The site on this target, a GreA/GreB N-terminal domain-containing transcription elongation factor from the Microgenomates group, posed a problem of mixed chemistry. Along its largely helical surface, leucines, a methionine and a tryptophan lay among acidic and basic side chains. A binder had to cover scattered nonpolar patches while accommodating the charges between them. All structures and binding outcomes described here were computed, and none was measured.

Target sequence: MNKNVKQEKLKLWKKQQAELEEQLSLAMVKKGEAAQEGDLRENAKYQDAAEQADLLSARLNNIQKMIKELEQNG

Starting binder, an 88-residue minibinder: SKRKRKRLIIKIALEPLELIQRLFLRLLKKGGNDEEALKIIEEIDKFLDKVVSFEVEDEDDEDIDEIEEELEEIVSSAFSLAFSYFSQ

Predicted structure:
């Protein structure tokens, strides 16, 4: 793997990690606010926020694995 | 509904695409087809950034068709590269 390409990707993915962390934080606030509105099983707002948070969390987990993979020898 | 279909497509595709991305990253590190593998990794990054980090309900049917077409292109490219790698 080209050394310059590796550094370019690490920089990009670390920026994406920070962006995803902020987006996840906002989604968790939105989820918590929706949870205060009533029955969670029939709360479409809560379910939408929960799904958004789950997708962002999965993306964040993957980007962390990608960064770790590039930083490791082997 | 179309909005439910869009969300379902994203939920189904997320984990497989991320798995493909990590697989090709490992292949890149071993000195495989660096340019093609990197291109696929970047295409997955762009696709997921568009469909996950910005979830806007859109009443336009073309948005769903565009997502499906882009997903098919990514999967086709990944499959083709994997096939060429293992057919040697």
């Amino acid at each position: 793997m080209n050394k310059n390409v590796k550094q370019e990707k690490l920089k990009l993915w670390k920026k994406q990690q920070a962006e995803l962390e902020e987006q996840l934080s906002l989604a968790m606030v939105k989820k918590g606010e929706a949870a205060q509105e009533g029955d969670l099983r029939e709360n479409a707002k809560y379910q939408d926020a929960a799904e958004q948070a789950d997708l962002l969390s999965a993306r964040l987990n993957n980007i962390q694995k990608m960064i770790k993979e590039l930083e490791q020898n082997g | 509904s179309k909005r439910k279909r869009k969300r379902l497509i994203i939920k189904i595709a997320l984990e497989p695409l991320e798995l493909i991305q990590r697989l090709f990253l490992r292949l890149l590190k071993k000195g495989g087809n660096d340019e093609e593998a990197l291109k696929i990794i970047e295409e997955i990054d762009k696709f997921l950034d568009k469909v996950v980090s910005f979830e806007v309900e859109d009443e336009d049917d073309e948005d769903i068709d565009e997502i499906e077409e882009e997903l098919e292109e990514i999967v086709s490219s990944a499959f083709s590269l994997a096939f060429s790698y293992f057919s040697q």

The binder met the target mainly with its first two helices. Helix 1 ran from the target's acidic D48 and E51, past L55 and N62, to M66 and E69, while helix 2 reached K9, W13, L56 and R59. Each step was compared with the parent sequence, the best design up to that point.

## Step 1: D45->N

The mutation D45->N, in binder helix 2, was predicted to improve binding. The aspartate had formed a hydrogen bond with target W13, whereas the asparagine formed one with target Q16. Elsewhere, binder L38 gained packing against target M1, while binder R22 and E42 lost their packing against target M66 and K9, respectively.

An amide is about the size of a carboxylate, but it can donate as well as accept hydrogen bonds and costs less to remove from water. That may have suited this partly nonpolar region, although the neighbouring shifts left the cause uncertain. The variant became the parent sequence.

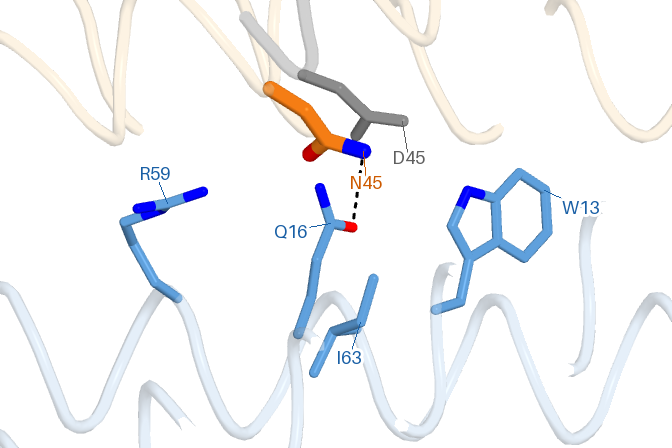
Binder mutation D45->N near target W13, Q16, R59 and I63, with the old side chain gray, the new one orange and target residues blue. Here and below, any dashes link polar atoms that lie close in one sampled model; the text goes by what most predictions agree on, which may be fewer bonds.

## Step 2: Q21->Y

With Q21->Y in helix 1, the binder was predicted to bind far more weakly. The glutamine had done two jobs, hydrogen bonding to target N62 and packing against M66. The tyrosine variant could not be placed reliably on the target. A rigid aromatic ring was probably too bulky for a space that suited a slender, flexible amide, and Q21 was retained.

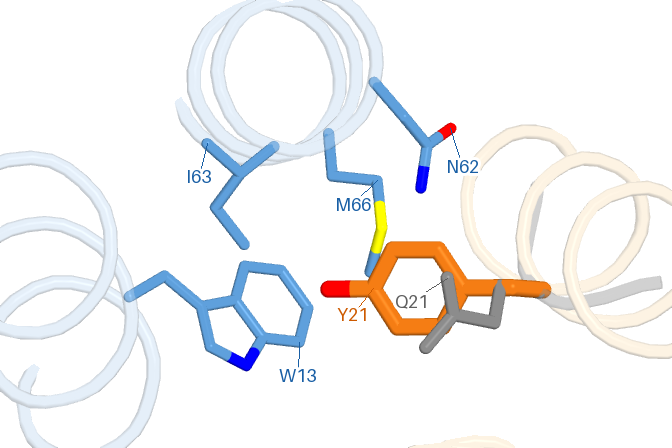
Q21->Y superimposed on the parent's pose, near target W13, N62, I63 and M66.

## Step 3: K11->E

Reversing a charge in helix 1 with K11->E was predicted to be strongly deleterious. The lysine had formed a salt bridge with target E51, and the variant had no dependable binding geometry. Glutamate would have faced another carboxylate, so attraction presumably gave way to repulsion. The parent kept its lysine.

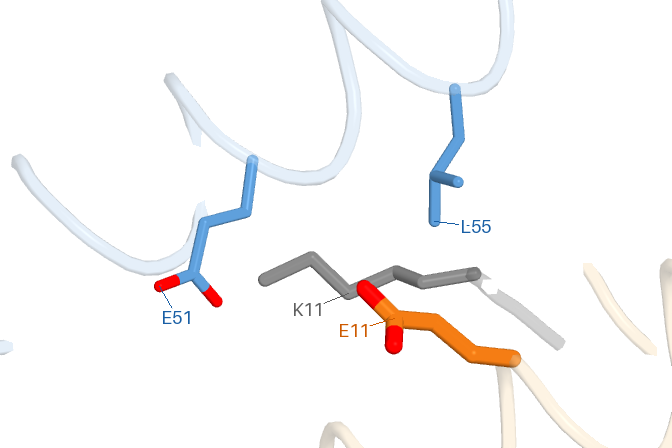
K11->E beside target E51 and L55.

## Step 4: L25->K

L25->K, farther along helix 1, ranked much lower. The leucine had rested against target W13, M66 and E69. The variant adopted a different pose, in which the lysine made no lasting contact with the target. Although E69 might have seemed an inviting partner for a cation, the likely cost of burying a charge beside tryptophan and methionine appeared to matter more. The mutation was discarded.

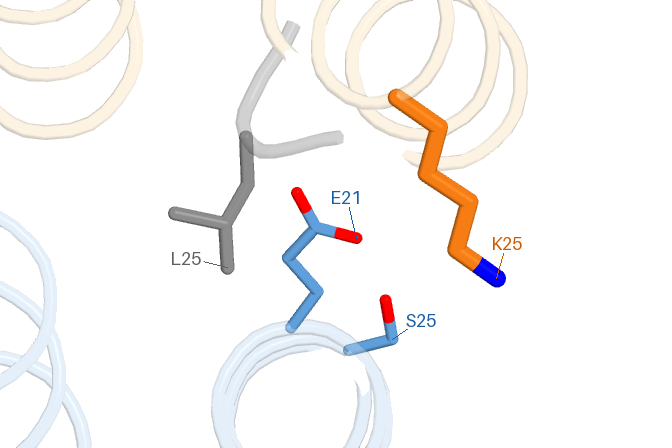
L25->K near target E21 and S25, with the parent binder superimposed on the variant's pose.

## Step 5: D49->W

In helix 2, D49->W was predicted to impair binding severely. The aspartate had been paired with target R59 in a salt bridge, and no credible complex emerged with tryptophan. An indole can stack against arginine, but here that possibility apparently did not make up for the lost charge and added bulk. D49 stayed.

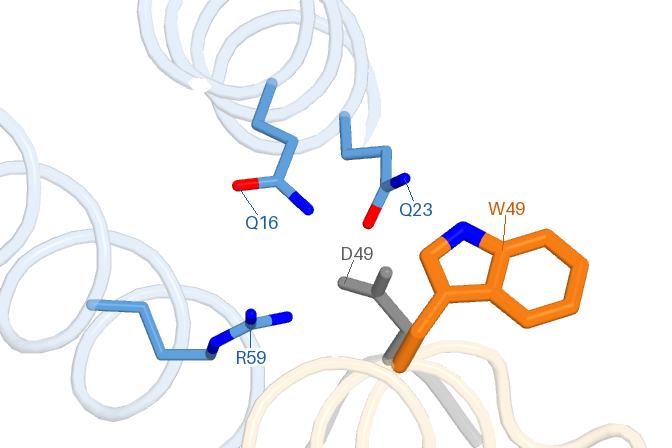
D49->W overlaid on the parent's pose, with target Q16, Q23 and R59.

## Step 6: F54->R

F54->R, in the binder loop after helix 2, was predicted to be neutral. The phenylalanine had packed against target L26, A27 and K30, whereas the arginine only grazed Q23 and Q52. Giving up that packing at no evident cost suggested that this peripheral patch contributed little. The parent sequence was unchanged.

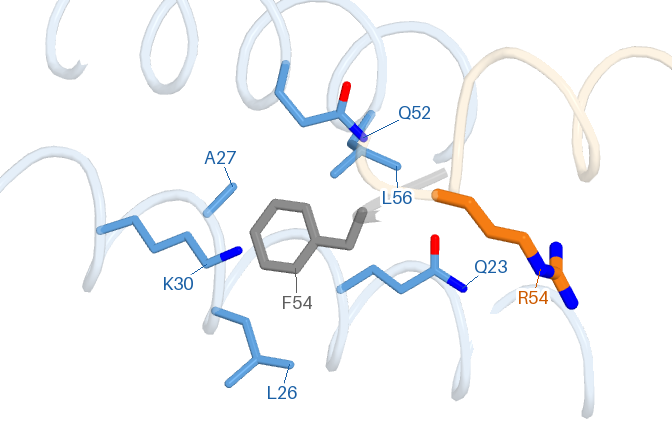
F54->R among target Q23, L26, A27, K30, Q52 and L56.

## Step 7: I41->K and N45->H

Two helix 2 mutations, I41->K and N45->H, together ranked far lower. In the parent, I41 lightly touched target W13 and M66, and N45 held its hydrogen bond to Q16. The double variant gave no trustworthy pose. Lysine may have brought charge too near the nonpolar patch, or histidine may have fitted poorly in place of the amide. Their effects could not be separated, and neither was kept.

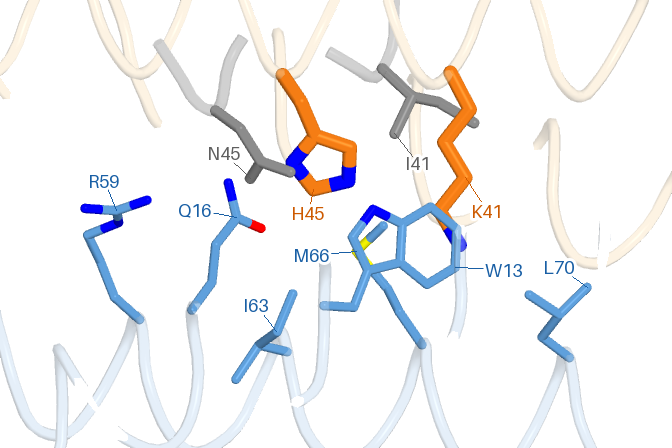
I41->K and N45->H laid onto the parent's pose, near target W13, Q16, M66 and L70.

## Step 8: L38->Y

The binder carrying L38->Y, also in helix 2, was predicted to bind much more weakly. Leucine had packed against target M1 and K9, near the start of the target chain. With tyrosine, the placement of the binder became uncertain. The longer, flat side chain may have been unable to reproduce the fit of a compact aliphatic group, and leucine remained.

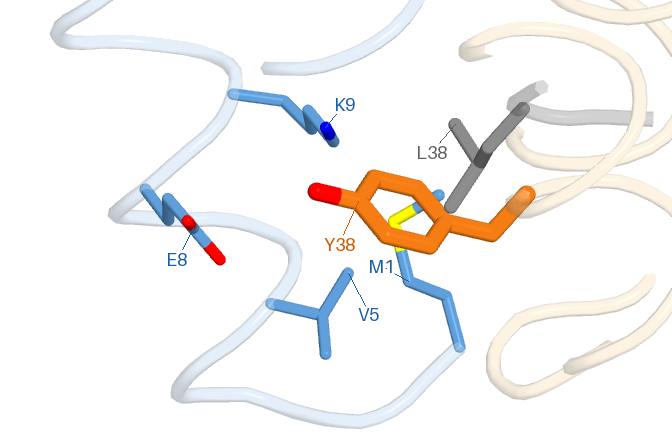
L38->Y superimposed on the parent's pose, beside target M1, V5, E8 and K9.

## Step 9: D49->Y

D49->Y returned to the middle of the helix 2 contact surface and was predicted to be highly deleterious. Like tryptophan, tyrosine removed the carboxylate that paired with target R59 and yielded no reliable complex. The two results were consistent with a need for negative charge here, but both replacements were large, so crowding was also a possible explanation. The aspartate was again retained.

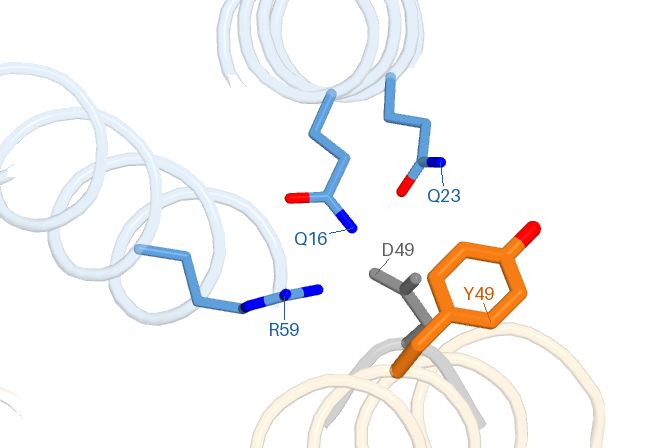
D49->Y laid onto the parent's pose, near target Q16, Q23 and R59.

## Step 10: I10->L and N45->E

Combining I10->L in helix 1 with N45->E in helix 2 was predicted to impair binding greatly. I10 had packed against target L55, and N45 had hydrogen bonded to Q16; the variant found no convincing arrangement. Glutamate restored the charge removed in step 1 on a longer side chain, while leucine moved a branch point at a packing contact. Either or both could have been responsible, and the pair was dropped.

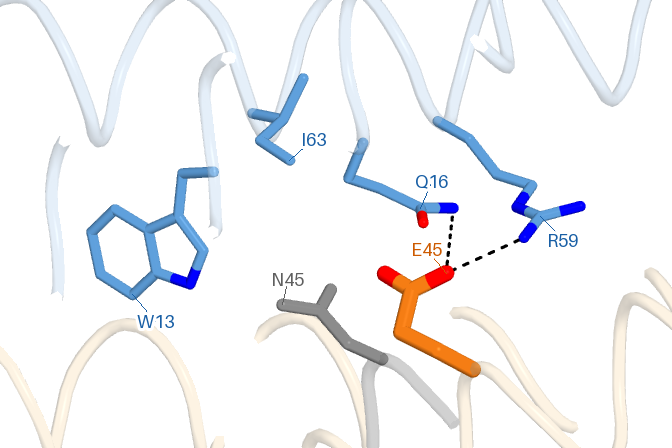
N45->E, one of the two mutations, near target W13, Q16, R59 and I63.

## Step 11: L48->F

L48->F, in helix 2, ranked far below the parent sequence. Phenylalanine packed against target R59 just as leucine had, and the losses appeared in helix 1. Binder K11 lost its salt bridge to target E51, while binder L14 and L25 lost their packing against target L55 and W13, respectively. The larger ring may have shifted the way the two helices sat on the target, preserving its own contact at the expense of others. L48 was kept.

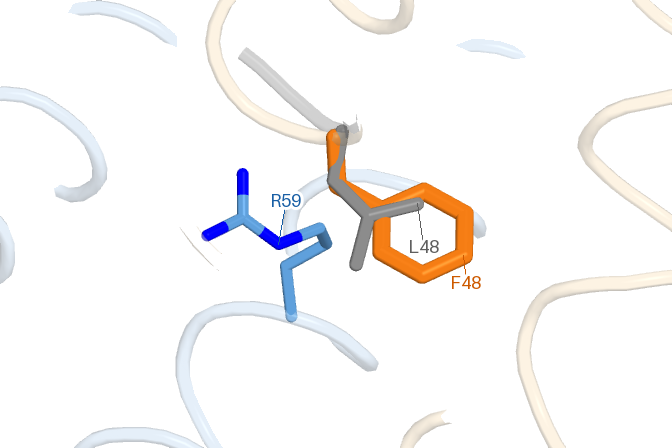
L48->F beside target R59.

## Step 12: R3->E and E42->Y

With R3->E in helix 1 and E42->Y in helix 2, the binder was predicted to bind far more weakly. In the parent, R3 had no persistent target contact and E42 only brushed target L12. The variant could not be positioned with confidence, which such sparse contacts did not explain. Longer-range electrostatics may have mattered, since these positions lay toward target D48 and K9, respectively. Neither mutation was carried forward.

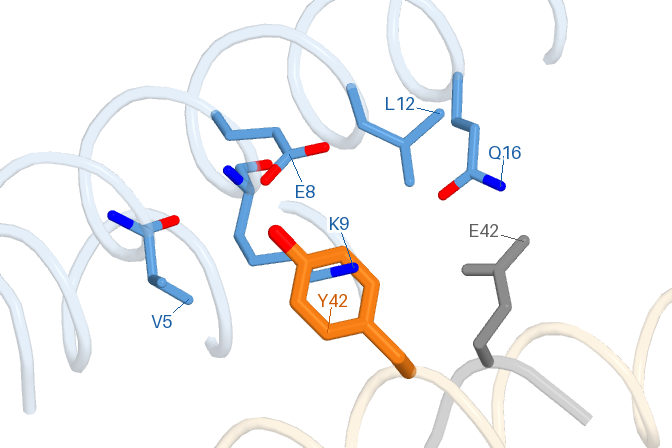
E42->Y, one of the two mutations, overlaid on the parent's pose near target V5, E8, K9, L12 and Q16.

## Step 13: K29->I and V52->I

The pairing of K29->I in helix 1 with V52->I in helix 2 was predicted to be beneficial. K29 had packed against target E69, formed a salt bridge with it, and hydrogen bonded to the backbone of E69 and Q72. Isoleucine gave up those polar bonds and packed against target E69, L70, N73 and G74.

Binder I52 kept the valine's contacts with target L55, L56 and R59 and added a backbone hydrogen bond to target Q52. Binder I41 also gained packing against target M66. Broader nonpolar coverage plausibly outweighed the loss of an exposed ion pair, but neither mutation was tested alone. Both entered the parent sequence.

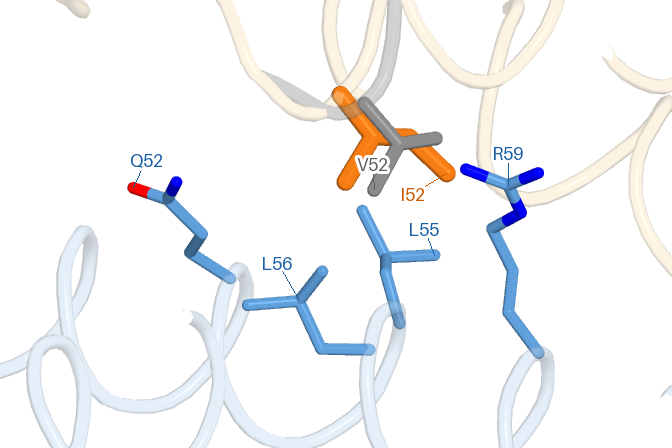
V52->I, one of the two mutations, with target Q52, L55, L56 and R59.

## Step 14: K11->R

K11->R, in helix 1, ranked about level with the new parent. Arginine maintained the salt bridge that lysine had made with target E51. Taken with step 3, this suggested that the sign of the charge mattered more than the group that carried it. Lysine was left in place.

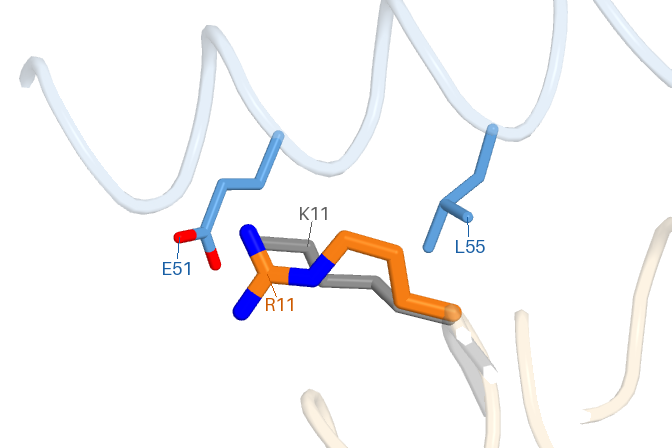
K11->R beside target E51 and L55.

## Step 15: S80->E

In helix 3, S80->E was predicted to leave binding essentially unchanged. Neither side chain made steady contact with the target, which probably explained why the added charge was tolerated. Binder N45 and F54 gained packing against target Q16 and Q52, respectively, without evident benefit. The mutation was not adopted.

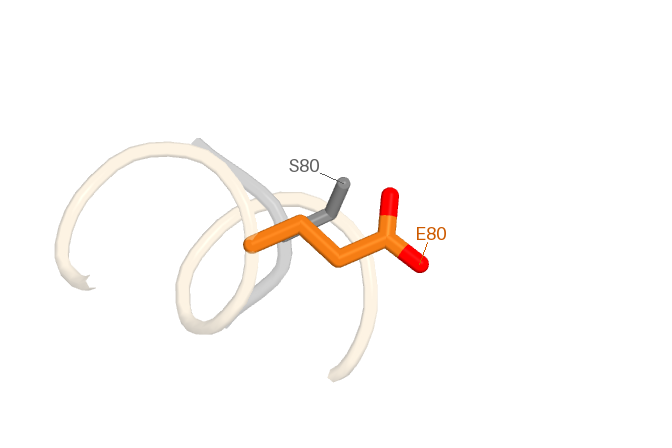
S80->E, with no target residue close enough to be drawn.

## Step 16: F47->L

F47->L, in helix 2, was predicted to impair binding sharply. Neither residue contacted the target consistently, yet the interface changed. Binder R7 lost its packing against target L55, binder K11 its salt bridge to target E51, and binder I41 its packing against target M66. Binder K4 instead packed and paired with target E51, and binder G32 formed a backbone hydrogen bond with target M1. The phenylalanine may have supported the binder's own helix packing, holding the contact residues in position. It was retained.

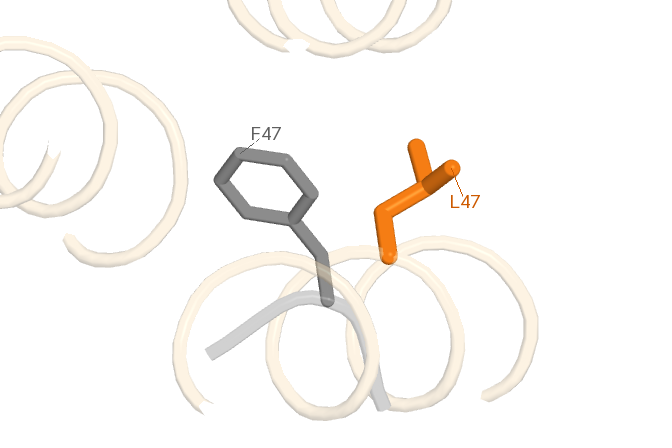
F47->L, with no target residue near enough to be shown.

## The resulting design

The best design overall came from step 13 and carried K29->I, D45->N and V52->I. It ranked higher than the starting binder, and its interface was predicted with confidence.

Final sequence: SKRKRKRLIIKIALEPLELIQRLFLRLLIKGGNDEEALKIIEEINKFLDKVISFEVEDEDDEDIDEIEEELEEIVSSAFSLAFSYFSQ

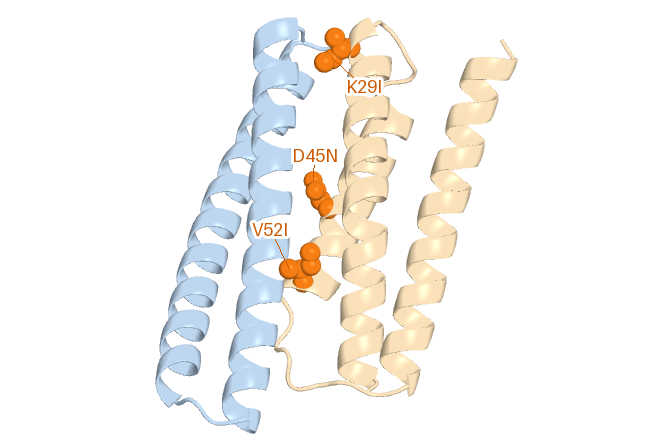
The whole final complex, with the target pale blue, the binder pale orange and side chains that differ from the start shown as orange spheres.

## What the predictions favored

The predictions favored a binder that matched the target's charges and covered its nonpolar patches with aliphatic side chains. The acidic target residues D48 and E51 were met by binder R3, R7 and K11, with arginine equally acceptable at position 11. The basic target residues R59 and K9 paired with binder D49 and E42, respectively.

Between these charges, binder I10, L14, L48 and I52 covered the target's L55, L56 and the stem of R59. Binder L25 and I41 lay on the patch around target W13 and M66, binder I29 covered the target's C-terminal end, and binder L38 packed near its N-terminus. Amides suited the polar borders, with binder Q21 facing target N62 and asparagine preferred to aspartate at binder position 45.

The changes to avoid were an acid at binder position 11, a lysine at 25, aromatic rings at 21, 38, 48 or 49, and shrinking F47 to leucine even though it lay outside the interface. Binder positions 54 and 80 each tolerated a charged replacement, with no predicted gain.